The surface this nanobody covers lies on the OCT domain of the GTPase Obg from Corynebacterium melassecola. Helices and strands meet there in a patch of aliphatic and aromatic side chains, bordered by acidic residues.

Target sequence: VVHRTKGQFQIKPDPEVQGGFIITGEKPERWILQTDFENDEAVGYLADRLSKLGIEDGLRKAGAHVGANVTIGGISFEWEP

Starting nanobody: QVQLVESGGGLVQPGGSLRLSCAASGFDISEYVLTWVRQAPGKGPEWIADIYPSGSIDRDDSTKGRFTISRDNAKNTLYLQMTSLKPEDTALYYCTAKERLSPDFSLRLTYRGPGTQVTVSS

Folding the sequences together gives this model.
């Protein structure tokens, strides 16, 4: 575990992707599951919730490089601060 | 439904040329950052080039004299023109489309096609 925020989520190195991370936690995984990624408003709402939860700060503290793969609830993202 | 489908790969001799296509459906490519990536057997993925919504292009130095990224927004298709091909260019070539979830959020949602094989051999 590279970063932990009081039971909200965890960030771990992804064993399958060099330089990548997996984010786990009840909230981020549920929010991913509930999001219709073809709906722009839903995607924006997801971004707002993940930002408020502290995902970006956690990835920065974990030392994510620009372009790093980040997986949340089985969905791929790319880190570009 | 978002879908990216690559085509145009195949077997080609050293020094040859190929044009790869990446046909998009379910979204307007003009609004996304579009990327070509390749992956050779036993190696990690290697970035080739980006084309941005503005039309700006960023390319890897190692292939910039031989590979040209372009797009046709009317056909919703991304292209990679490859020339002077070498055996070391042998790889699975695939495209990605990336979209920020919002302007201020640092993660971009990524979509990827299954890829098209390019084999450069005598």

Nothing here has been assayed: every structure and every effect on binding is a model's prediction. Residues are numbered sequentially along each chain, not by an antibody scheme. Each candidate makes one swap in the incumbent, the best binder so far.

## Candidate 1: R100->Y

R100->Y, in CDR3, is a predicted loss for binding. The arginine forms a salt bridge with target E80 and a hydrogen bond to its backbone. The tyrosine variant cannot be placed reliably, but giving up a positive charge beside an acidic surface is a plausible cost.

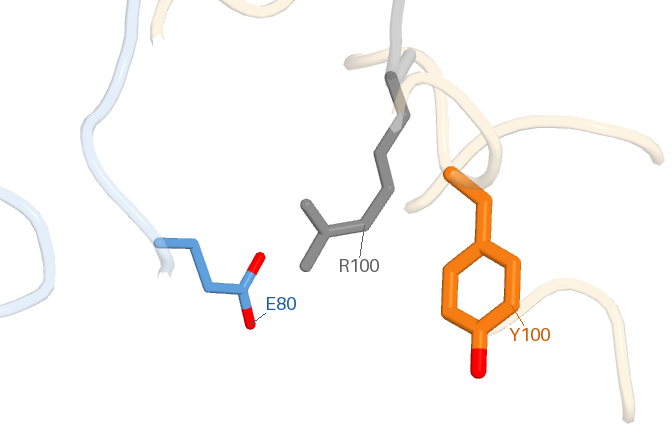
R100->Y is overlaid on the incumbent's pose near target E80, with the old side chain gray, the new one orange and the target blue. Each close-up shows one of several predicted models, with close polar atoms joined by dashes; the text counts only contacts that most of the models share.

## Candidate 2: R100->K

Introduced into the incumbent, R100->K produces essentially no change in predicted binding. Lysine keeps the charge but holds no lasting contact with target E80. Positive charge in this neighborhood may therefore matter more than arginine's particular bonds. The starting design stays.

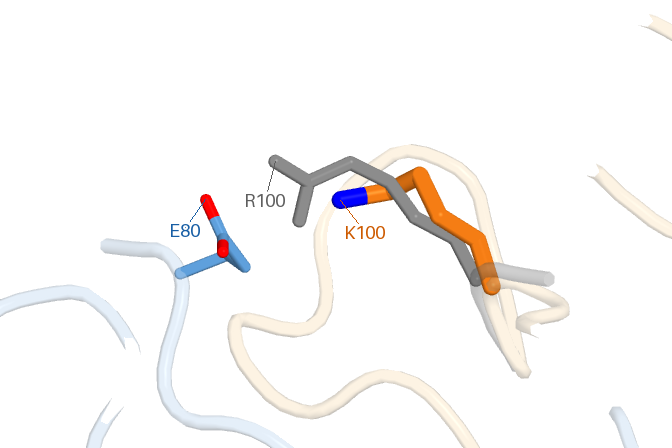
R100->K is shown beside target E80.

## Candidate 3: R108->V

Following R108->V in CDR3, the nanobody is predicted to bind far more strongly. Salt bridges to target E78 and E80 disappear, as does the packing of binder K98 against E78. Valine keeps the main-chain hydrogen bond with E78 and rests against E80. Its branched side chain favors an extended backbone, which may steady the pairing with the target strand. The swap is carried forward.

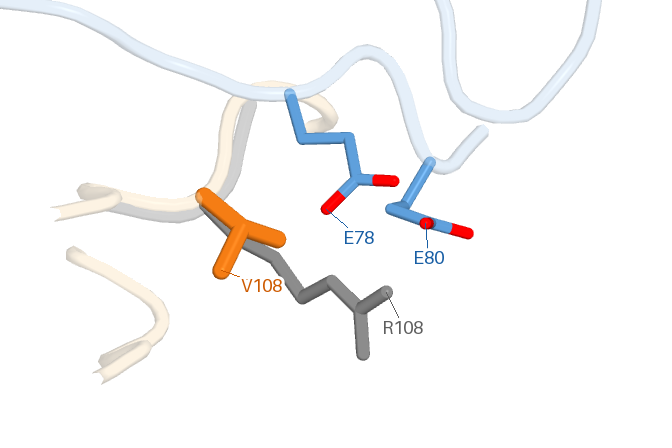
R108->V is shown with target E78 and E80.

## Candidate 4: Y32->D

Y32->D, in CDR1, is a large loss for modelled binding. Tyrosine hydrogen-bonds to target E38, whereas aspartate finds no stable partner. It is probably too short to reach, and it brings negative charge toward an acidic loop.

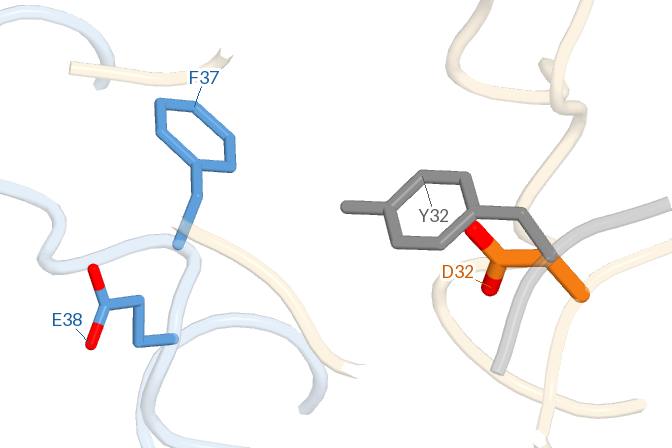
Y32->D is shown near target F37 and E38.

## Candidate 5: F105->S

In the incumbent's CDR3, F105->S produces a loss in predicted binding. The ring lies against the target's helical residues A47, L50, S51 and E56, while serine offers only a hydrogen bond to E56. Binder S106 and L107 also lose packing, on target E56 and L59 respectively. A new contact between binder V108 and target E78 apparently cannot make up for the uncovered surface.

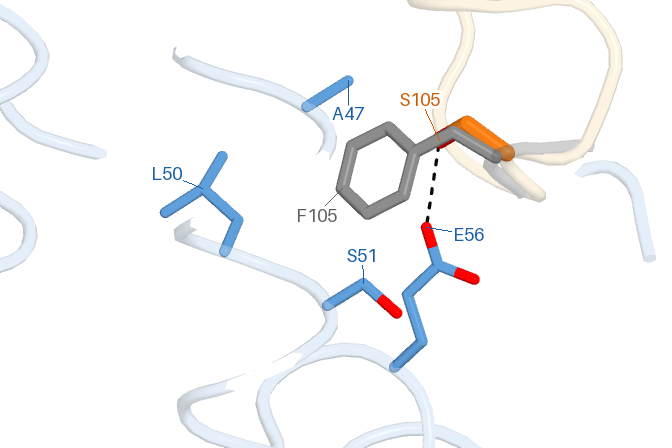
F105->S is shown against target A47, L50, S51 and E56.

## Candidate 6: V108->P

With V108->P, the nanobody is expected to bind far more weakly. Valine pairs its backbone with that of target E78. Proline lacks an amide hydrogen and fits poorly in strands, so it probably disrupts that pairing, though no dependable structure confirms this.

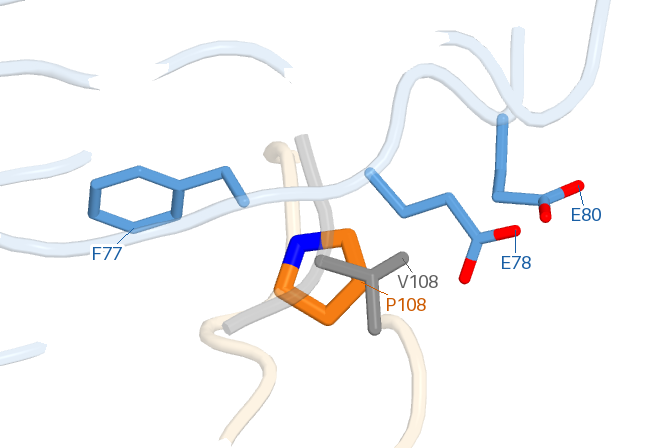
V108->P is overlaid on the incumbent's pose beside target F77, E78 and E80.

## Candidate 7: L109->V

L109->V, in CDR3, is a large predicted loss for binding. Leucine nestles against target F37 and F77. The variant's placement is uncertain, but valine is a carbon shorter and may be unable to span the two rings.

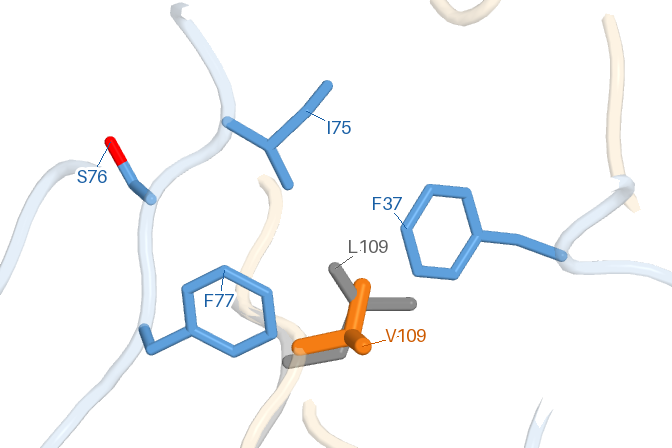
L109->V is overlaid on the incumbent's pose among target F37, I75, S76 and F77.

## Candidate 8: K98->N

Introduced into the incumbent's CDR3, K98->N lowers computed binding. Lysine forms a salt bridge with target E78, which the shorter, neutral asparagine only grazes. Binder L107 also loses contact with target L59. The missing charge pair is the likeliest cause.

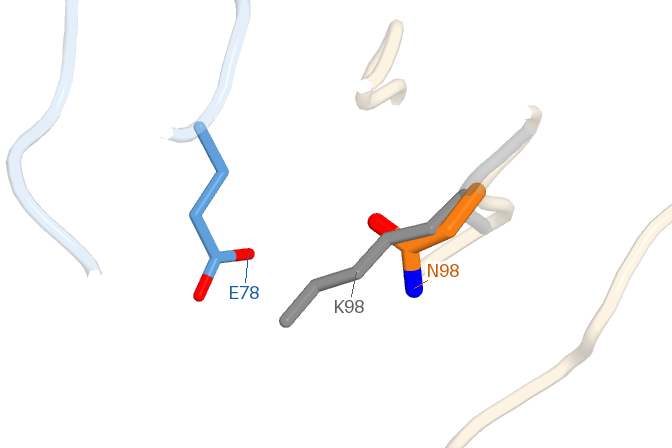
K98->N is shown beside target E78.

## Candidate 9: Y32->N

Following Y32->N, the nanobody binds more weakly in the model. The hydrogen bond to target E38 is lost, with nothing steady in its place. The penalty is milder than with aspartate, suggesting that losing tyrosine's reach is one cost and adding negative charge another.

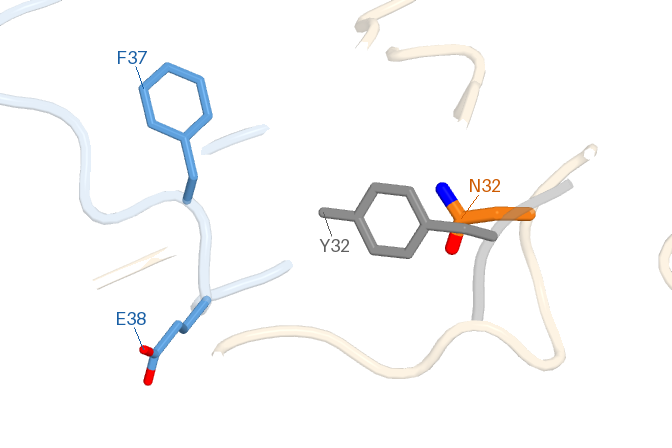
Y32->N is shown near target F37 and E38.

## Candidate 10: V108->N

V108->N is a large loss for predicted binding. Valine pairs with target E78 and leans on E80, while the variant yields no trustworthy arrangement. Asparagine is polar and less inclined to form strands, consistent with the idea that this position supports an extended backbone.

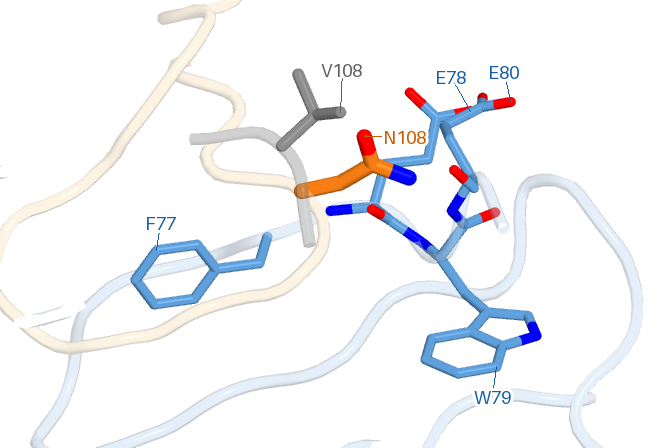
V108->N is overlaid on the incumbent's pose along target F77, E78, W79 and E80.

## Candidate 11: R100->D

Placed in the incumbent, R100->D produces a large drop in modelled binding. In this incumbent the arginine only brushes target E80, so lost contact explains little, and the variant's own geometry is unresolved. Repulsion between aspartate and the acidic surface is a reasonable inference.

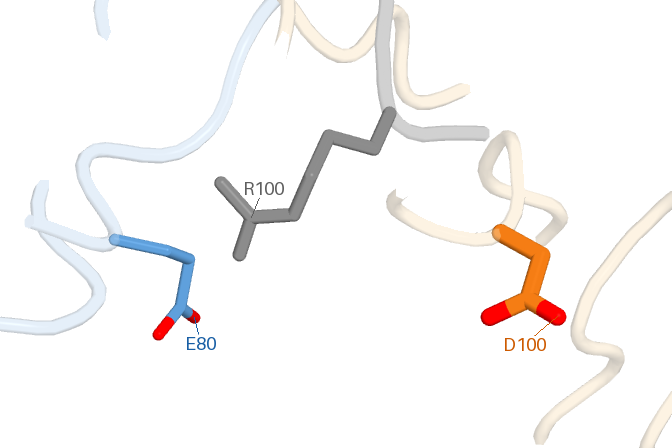
R100->D is overlaid on the incumbent's pose near target E80.

## Candidate 12: S106->I

After S106->I in CDR3, predicted binding is far weaker. Serine hydrogen-bonds to target E56 through both its side chain and its backbone. Isoleucine loses both bonds, although it keeps the packing and the main-chain link to target E80, and also reaches target I55.

Nearby contacts shift both ways: binder R100 regains its salt bridge with E80, for example, while binder L101 and F105 lose target A47 and E56 respectively. Branching so close to the backbone may push the loop out of its seat.

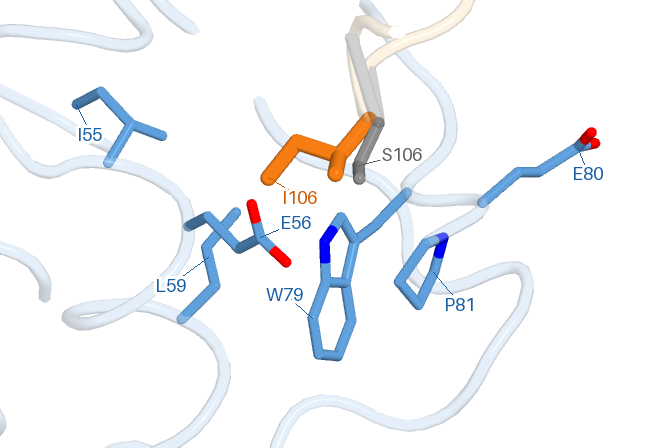
S106->I is shown among target I55, E56, L59, W79, E80 and P81.

## Candidate 13: E31->K

E31->K, in CDR1, is a predicted gain for binding. Glutamate has no regular partner, whereas lysine forms a salt bridge with target D40. Target E38 also gains packing from binder F27 and a hydrogen bond from the backbone of binder D28. Reversing the charge seems to let CDR1 settle onto the acidic loop. This candidate becomes the incumbent.

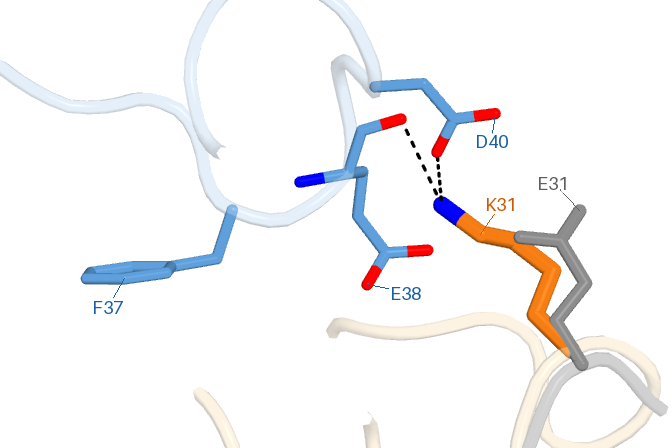
E31->K is shown with target F37, E38 and D40.

## Candidate 14: T110->V

Introduced into the new incumbent's CDR3, T110->V produces a gain in computed binding. Both residues pair with the backbone of target S76, but valine adds packing against target F77 and E78. A methyl in place of a hydroxyl preserves the shape and probably suits the neighboring ring better. The swap is kept.

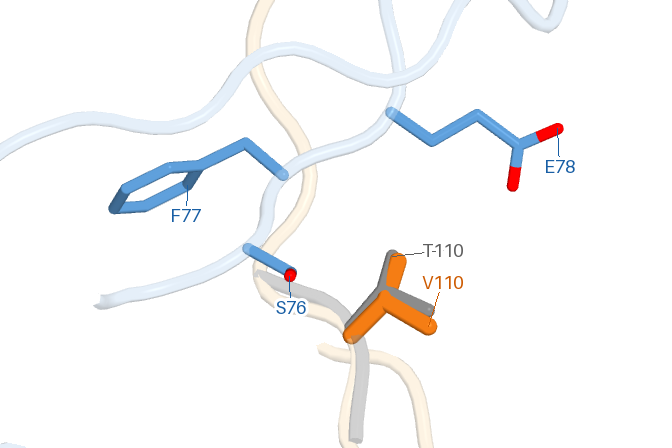
T110->V is shown along target S76, F77 and E78.

## Candidate 15: F27->Y

Following F27->Y in CDR1, the nanobody is expected to bind far more weakly. Either ring lies against target E38, but the backbone of binder D28 loses its bond to that residue, while binder L101 gains contact with target A47. The added hydroxyl may displace CDR1, though these modest changes do not explain so large a loss.

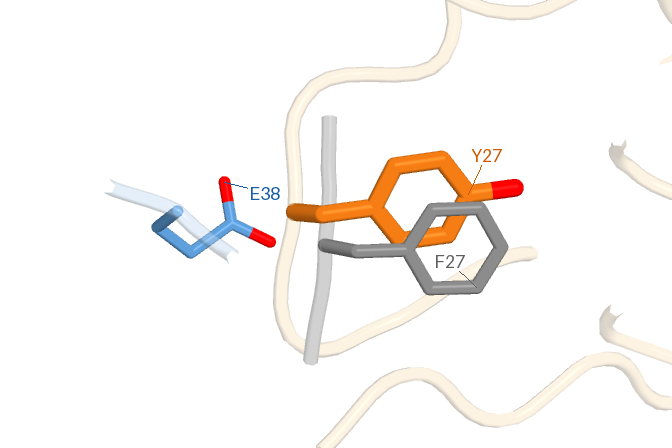
F27->Y is shown beside target E38.

## Candidate 16: S106->L

S106->L is roughly binding-neutral in the model. Leucine gives up the side-chain hydrogen bond to target E56, but keeps the backbone bonds to target E56 and E80 and adds packing on E80. Binder R100 loses its bond to the E80 backbone. Set beside isoleucine, this suggests that backbone placement matters more than serine's hydroxyl. The incumbent keeps S106.

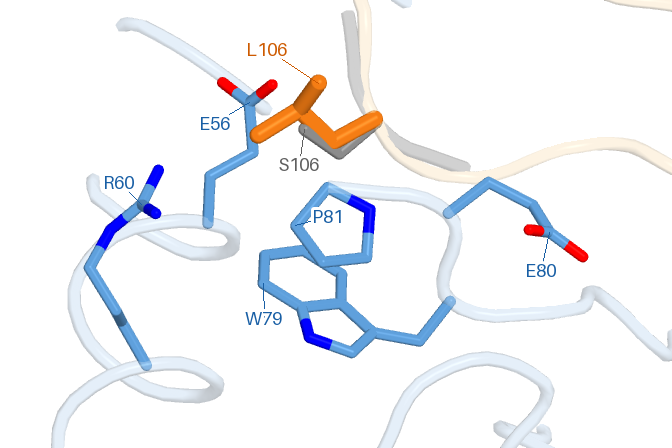
S106->L is shown among target E56, R60, W79, E80 and P81.

## What the target asks of a binder

The best design overall is candidate 14, carrying E31->K/R108->V/T110->V. It is predicted to bind far more strongly than the start, through a confidently modelled interface.

Final nanobody: QVQLVESGGGLVQPGGSLRLSCAASGFDISKYVLTWVRQAPGKGPEWIADIYPSGSIDRDDSTKGRFTISRDNAKNTLYLQMTSLKPEDTALYYCTAKERLSPDFSLVLVYRGPGTQVTVSS

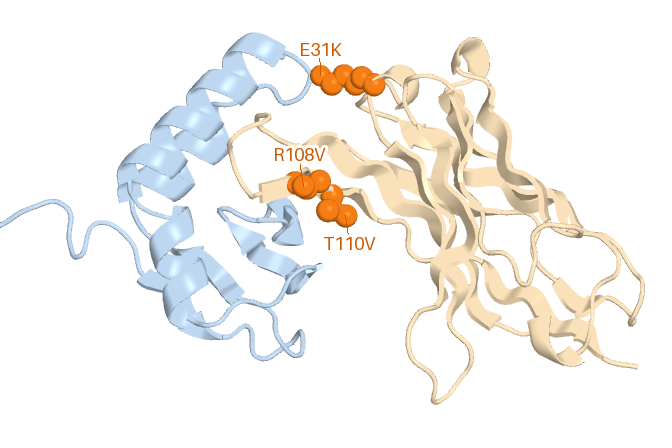
The final complex is shown with the target pale blue, the binder pale orange and the side chains of E31->K/R108->V/T110->V as orange spheres.

The predictions favor a CDR3 that pairs with the target strand at S76 and E78, with valine at binder positions 108 and 110. Around that pairing, the binder's large nonpolar L101, F105, L107 and L109 cover the target's helices and aromatic rings. Of these, only 105 and 109 are varied, and both suffer from a smaller side chain. Binder position 106 accepts serine or leucine, which both preserve its backbone bond to target E56.

Along the acidic border, the predictions favor positive charge: binder K31 facing target D40, binder K98 facing target E78, and arginine or lysine at binder position 100. They also favor the binder's F27 and Y32 against target E38.

The binder substitutions to avoid, by the same predictions, are acidic residues at 31, 32 or 100, asparagine at 32 or 98, tyrosine at 27 or 100, and isoleucine at 106. At 108, proline, asparagine and even the salt-bridging arginine fall far behind valine, so this position appears to need a compact, strand-forming side chain more than a complementary charge.